Engineer: The target is pyrimidine/purine nucleoside phosphorylase from Yersiniaceae: MLKVNEYFAGKVKSIGFDSSSIGLTSVGVMEEGEYTFSSAQPEEMTVITGALKVLLPGAPDWQVFMPSEKFFVPGHSEFNLLYAVI

The starting nanobody, numbered sequentially along its chain, is: DVQLVESGGGLVQPGGSLRLSCAYSGSDIDVLSVDWYRQAPGKERELVAGILFEMFGYADSTNYADSVKGRFTISRDSAKNTVYLQMNSLKPEDTAVYYCNARVSVRGRAEHYWGQGTQVTVSS

Predicted starting complex, target first:
Amino acid sequence: MLKVNEYFAGKVKSIGFDSSSIGLTSVGVMEEGEYTFSSAQPEEMTVITGALKVLLPGAPDWQVFMPSEKFFVPGHSEFNLLYAVI
Amino acid sequence: DVQLVESGGGLVQPGGSLRLSCAYSGSDIDVLSVDWYRQAPGKERELVAGILFEMFGYADSTNYADSVKGRFTISRDSAKNTVYLQMNSLKPEDTAVYYCNARVSVRGRAEHYWGQGTQVTVSS
């Protein structure tokens, strides 16, 4: 079942789905900018294009992730990110 | 700007039920979580239940104080911009003013907002 989400006045859009190979997942797009997200479930995030600067829960400082790089978000948490197109 | 309005409080007999509502509004906001707190006379405000909104998948994360587990249920209806607290099997010790607290992302910054509170009285 496809689940369409829209956040931040349309600046972030995603489609969630249940993949037979990887389970519940989503694909999203966002405009350049700064965001605070909440995540109830643990998530593995993969950067496809651009770069993300992420402040993860409990992290002492921001980390930068480039295309193909991944990071983990714990469940029941929030995190901040900056998205920029390179 | 951001407003929270609680409703649904009142007087109820022990064993009864009430449903509290926390309606949130504001221009271009995204709510990250909502907590219900309560404060009885002469006591400190305590967390009762919380819901953290899932933005990537399907299921939200909920949590409850031990004193209300199995009796209270927190839920949301995002189409109505409302979070509910269903309170069943009410006891006199549940008597308090109930407040909702929302963590809201506004222009990339998350802040807490409080409602005015709604009185719940459980008495025979």

Analyst: All structures and outcomes here, whether gains, losses or ties, are computed rather than measured.

Engineer: What does Y to L at position 58, in the binder's CDR2, do?

Analyst: It is predicted to weaken binding. The binder's Y58 lies against target K3 and L24 and hydrogen-bonds to the backbone of M1. The variant cannot be placed reliably, but losing both ring and hydroxyl plausibly costs those contacts.

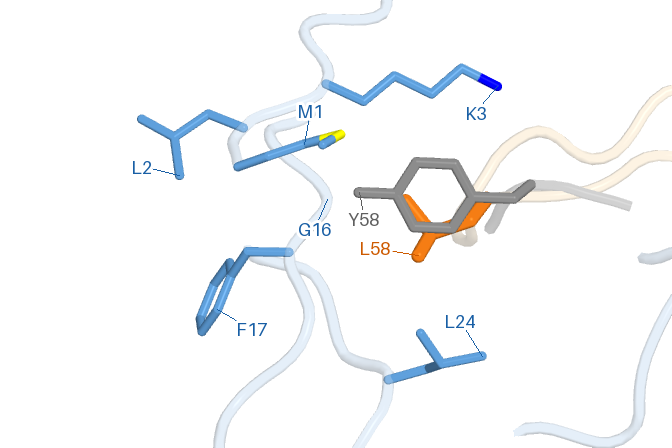
Y to L at position 58, with the old side chain gray, the new one orange, and target residues including M1, K3 and L24 blue. Only one of the repeated predictions is pictured each time, with dashes for its possible hydrogen bonds; only those that persist from model to model count as bonds in the text.

Engineer: How about L to V at position 52, F to E at 56, Y to A at 58 and G to I at 108?

Analyst: Predicted affinity is lower, with no dependable structure. The binder's F56 occupies a pocket of target F37, S39, E43, M45 and F79. Glutamate there could suffer from burial and repulsion by E43, though no mutation is isolated.

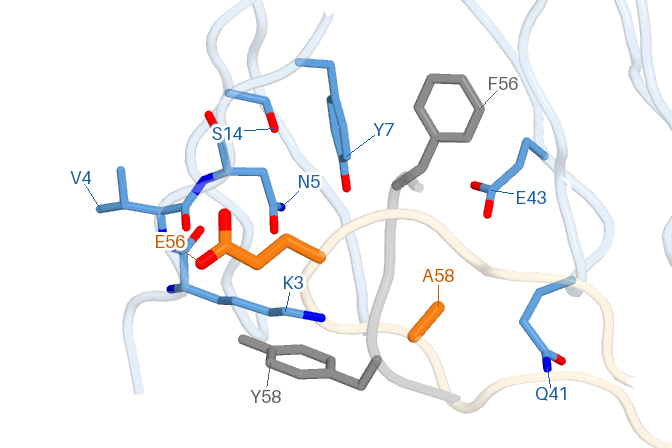
F to E at position 56 and Y to A at 58, overlaid on the earlier pose near target K3, Y7 and E43.

Engineer: And L to N at position 32, E to L at 54, Y to D at 58 and S to Q at 105?

Analyst: This variant is a poorer predicted binder, and its placement is uncertain. The binder's L32 covers target T36, F37 and S38, while its E54 hydrogen-bonds to the backbone of target A40 and Q41. Making the first polar and the second nonpolar may spoil both matches.

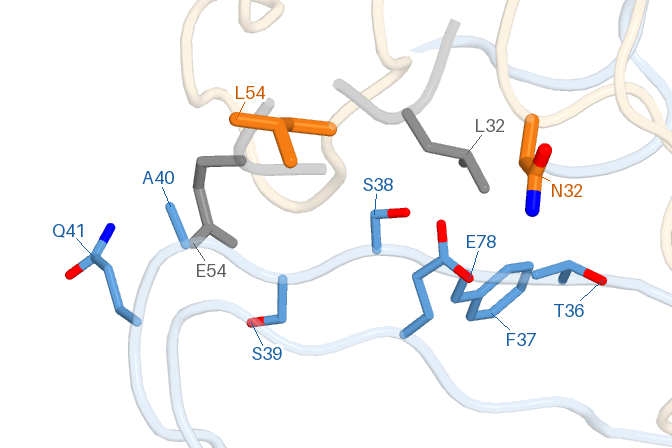
E to L at position 54 and L to N at 32, beside target T36 through Q41.

Engineer: What about D to R at position 30, E to Y at 54, M to Y at 55 and F to T at 56?

Analyst: Together they are predicted to diminish binding. The new contacts are unknown, but all the replaced residues touch the target, and threonine may be too small for the pocket around target F37 and M45.

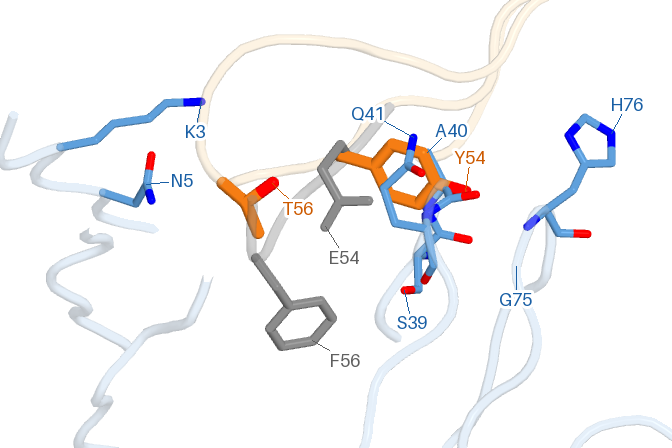
E to Y at position 54 and F to T at 56, superimposed on the earlier pose by target S39, A40 and Q41.

Engineer: What does L to V at position 52 do alone?

Analyst: Predicted affinity drops. The binder's L52 spans target S38, S39, A40, H76 and S77. Shorter, beta-branched valine may fit that surface poorly, though there is no trustworthy geometry to check.

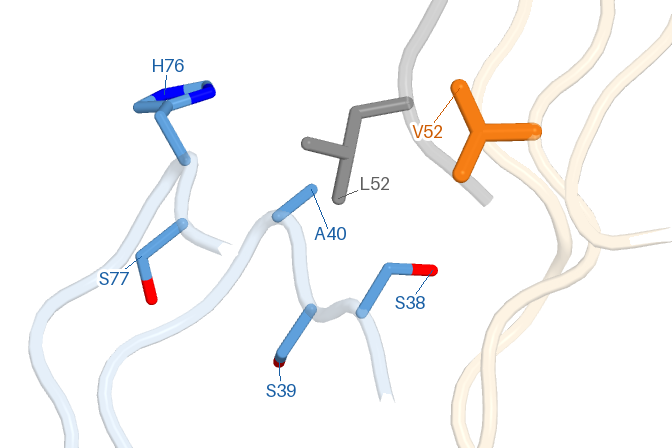
L to V at position 52, among target S38, A40, H76 and S77.

Engineer: Suppose we take D to S at position 30, L to I at 52, F to Y at 56 and S to H at 105?

Analyst: That makes a poorer predicted binder, with an unresolved binding mode. Isoleucine branches like valine, and tyrosine brings a hydroxyl to a largely nonpolar pocket. Either could contribute.

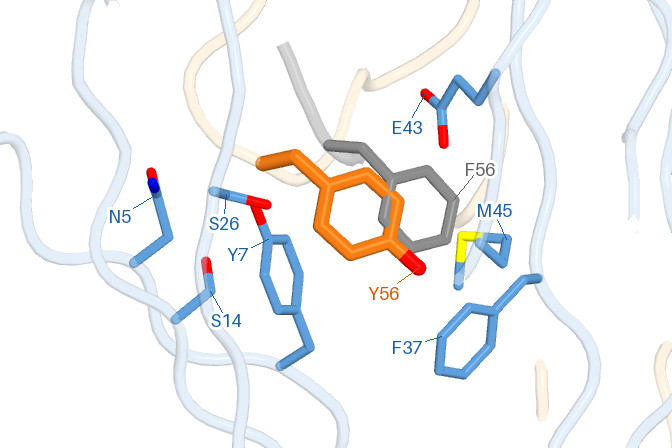
F to Y at position 56, with target S26, F37, E43 and M45.

Engineer: And L to N at position 52, F to Y at 56, S to K at 105 and A to L at 110?

Analyst: Binding is predicted to weaken, so the starting design remains the incumbent. Asparagine makes position 52 polar, and leucine adds bulk where the binder's A110 meets target T36. Without a reliable model, the cause stays open.

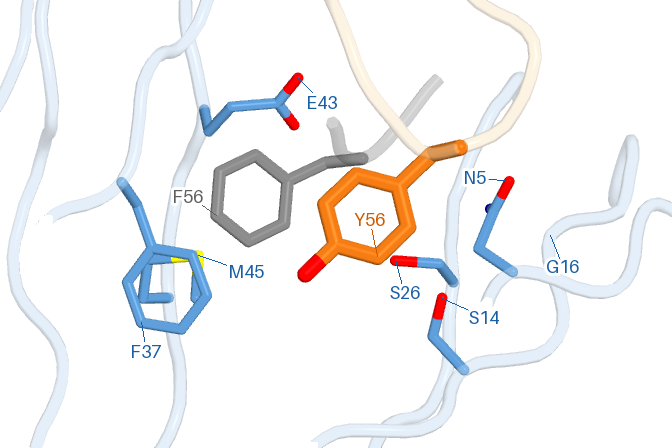
F to Y at position 56, laid over the earlier pose near target F37, E43 and M45.

Engineer: What about just M to Y at position 55, in CDR2?

Analyst: Predicted affinity is lower. The binder's M55 nestles among target Y7, F8, F37 and S38. Flexible methionine probably fits between those rings better than a rigid tyrosine, although the variant's arrangement is uncertain.

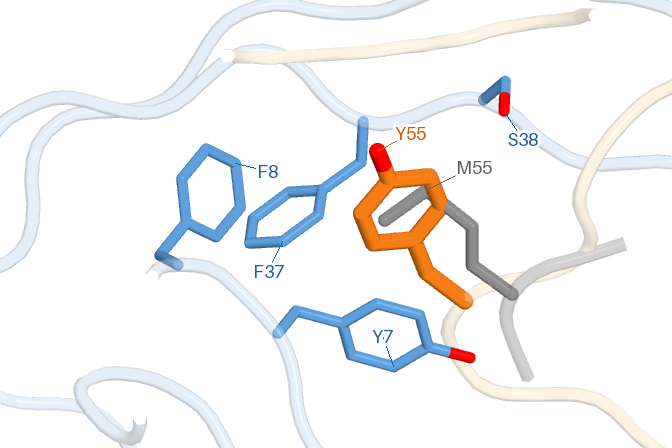
M to Y at position 55, amid target Y7, F8, F37 and S38.

Engineer: And E to D at position 54, next door?

Analyst: It is predicted to strengthen binding and becomes the incumbent. Aspartate keeps the hydrogen bonds to the backbone of target A40 and Q41. It remains near target E43, so relief of repulsion is not an evident explanation. The binder's M55 gains a backbone-to-backbone bond with target S38, and its Y58 bonds to the backbone of target L24, while L52 loses some packing. The shorter side chain may let CDR2 settle better.

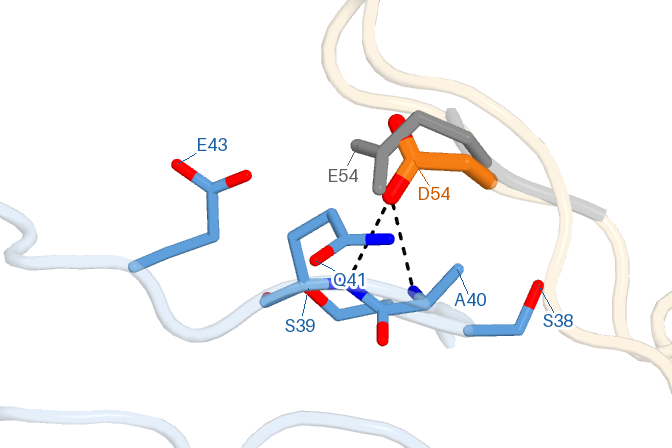
E to D at position 54, beside target A40, Q41 and E43.

Engineer: On that background, what does D to E at position 30, in CDR1, do?

Analyst: Predicted affinity is about unchanged, and the incumbent stays. Either acid rests on target Y7 and F8 and hydrogen-bonds to the F8 backbone, suggesting that both lengths fit.

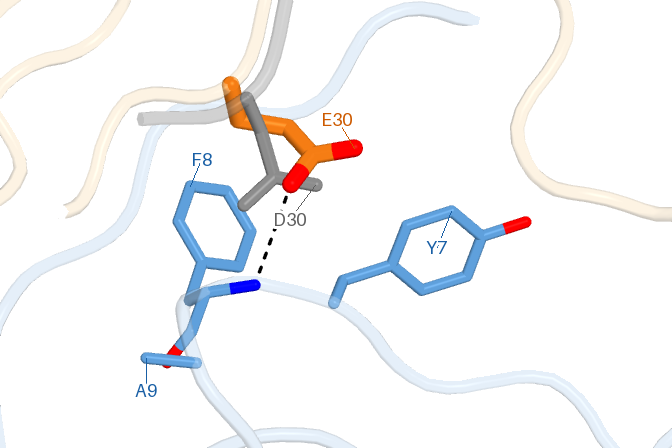
D to E at position 30, next to target Y7, F8 and A9.

Engineer: How about D to F at position 30, D to E at 54, F to I at 56 and S to T at 105?

Analyst: It is a far poorer predicted binder, with no credible docking. It undoes the favorable aspartate at 54, and may also lose position 30's hydrogen bond to target F8 and position 56's aromatic packing.

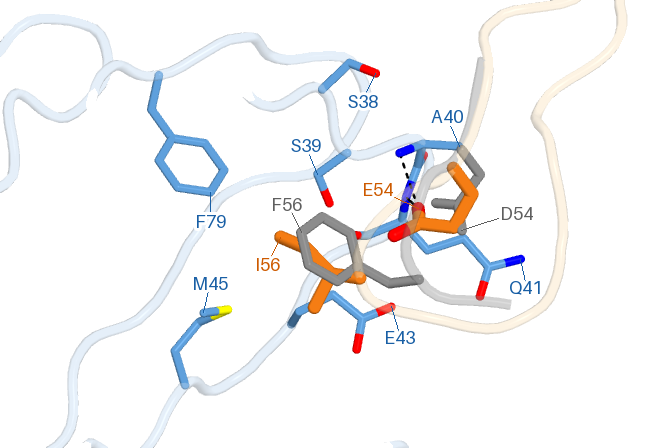
F to I at position 56 and D to E at 54, near target A40, E43, M45 and F79.

Engineer: And L to F at position 52?

Analyst: That is predicted to diminish binding. Phenylalanine touches target S38, H76 and S77 just as leucine does, but the backbone bond between binder M55 and target S38 disappears. The bulkier ring may nudge the loop out of place.

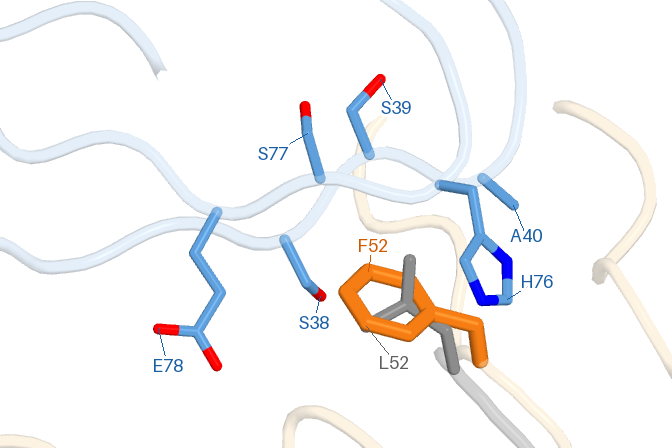
L to F at position 52, against target S38, H76 and S77.

Engineer: What comes of D to E at position 30, L to M at 52, F to Y at 53 and G to L at 108?

Analyst: Predicted affinity is far higher, and all four pass into the new incumbent. In CDR3, G108 offers only a backbone hydrogen bond to target T36, whereas L108 lies against target E34, W62, N80 and L82. Covering that partly hydrophobic patch is a plausible source of the gain, but it is not isolated. The binder's Y53 also adds contact with target Y7, its M52 retains target H76 and S77, and its E30 keeps the aspartate's contacts.

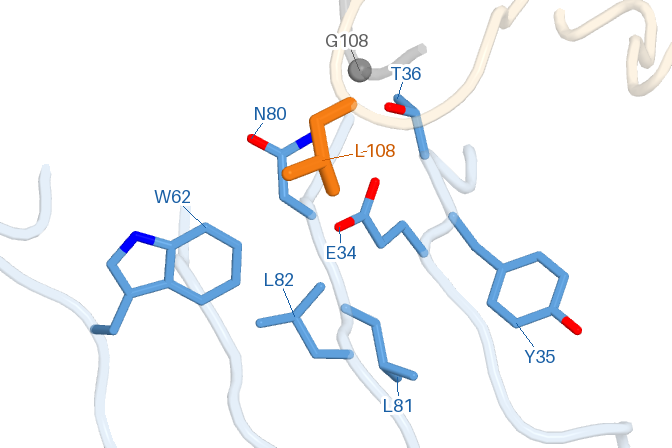
G to L at position 108, with the old binder overlaid on the new pose near target E34, W62, N80 and L82.

Engineer: What about F to H at position 56?

Analyst: It is predicted to weaken binding greatly. In the incumbent, F56 contacts target V12, F37 and M45, and its backbone bonds to S26. Histidine trades these for packing and a hydrogen bond with target E43. That polar contact apparently cannot repay the lost hydrophobic burial.

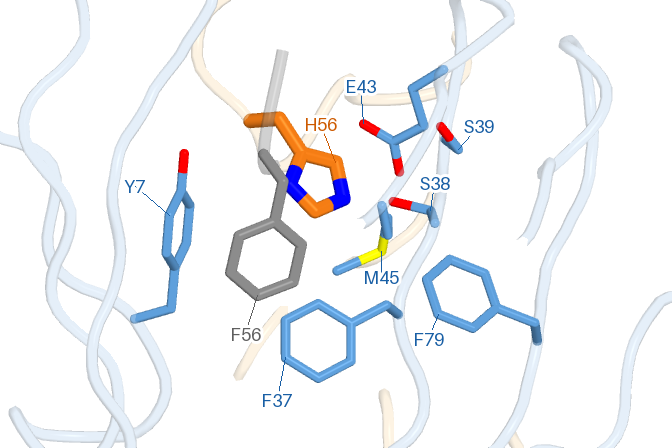
F to H at position 56, among target F37, E43, M45 and F79.

Engineer: And L to Y at position 32, M to K at 55, R to Q at 103 and A to G at 110?

Analyst: Predicted affinity is much lower, and no clear pose emerges. Glutamine cannot keep the salt bridge from binder R103 to target E78, and lysine would bring charge against target Y7 and F37. Individual contributions cannot be separated.

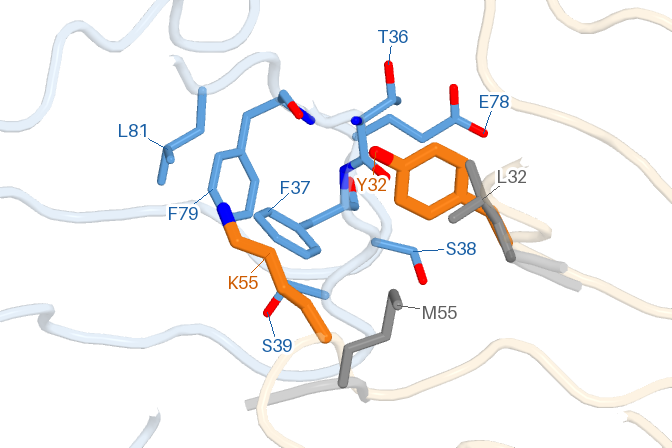
M to K at position 55 and L to Y at 32, placed on the earlier pose by target F37, S38 and E78.

Engineer: How about G to E at position 57, Y to F at 58, S to T at 105 and R to S at 109?

Analyst: The set is predicted to boost binding and becomes the incumbent. Where glycine only grazes the target, binder E57 hydrogen-bonds to target N5, Y7 and S14. The binder's F58 loses the bond to target M1 but lies against L24, T25, Q41 and E43. In CDR3, T105 stays on target F8 and T36, and position 109 remains peripheral. The new polar network may explain the gain, though the mutations arrive together.

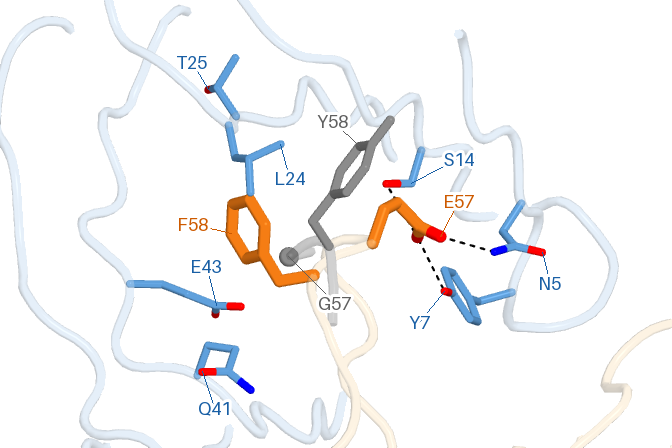
Y to F at position 58 and G to E at 57, with target N5, Y7, S14, L24 and Q41.

Engineer: Which design is best overall?

Analyst: That variant, a far better predicted binder than the start, with a confidently modelled interface: DVQLVESGGGLVQPGGSLRLSCAYSGSDIEVLSVDWYRQAPGKERELVAGIMYDMFEFADSTNYADSVKGRFTISRDSAKNTVYLQMNSLKPEDTAVYYCNARVTVRLSAEHYWGQGTQVTVSS

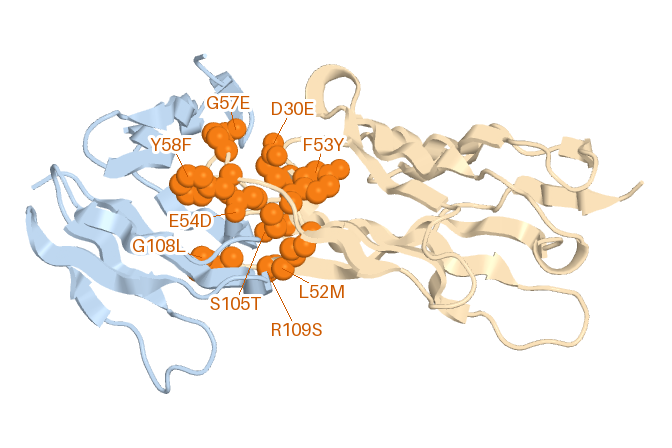
The whole final complex, with the target pale blue, the binder pale orange and side chains that differ from the start as orange spheres.

Engineer: What does this target want from a binder?

Analyst: The predictions favor a closely fitted CDR2. Single mutations support F56 in the pocket by target F37 and M45, flexible M55 among the target's aromatics, short D54 against the backbone of target A40 and Q41, and an aromatic ring at 58. Position 52 appears to suit leucine or methionine.

Combined mutations suggest a hydrophobic L108 near target W62 and L82, and a hydrogen-bonding E57 facing target N5, Y7 and S14. The best design also keeps L32 on the target's T36 to S38 strand and R103 paired with target E78, while either acid serves at 30.

The predictions argue against valine or phenylalanine at 52, tyrosine at 55, leucine at 58 and, especially, a polar replacement such as histidine at 56.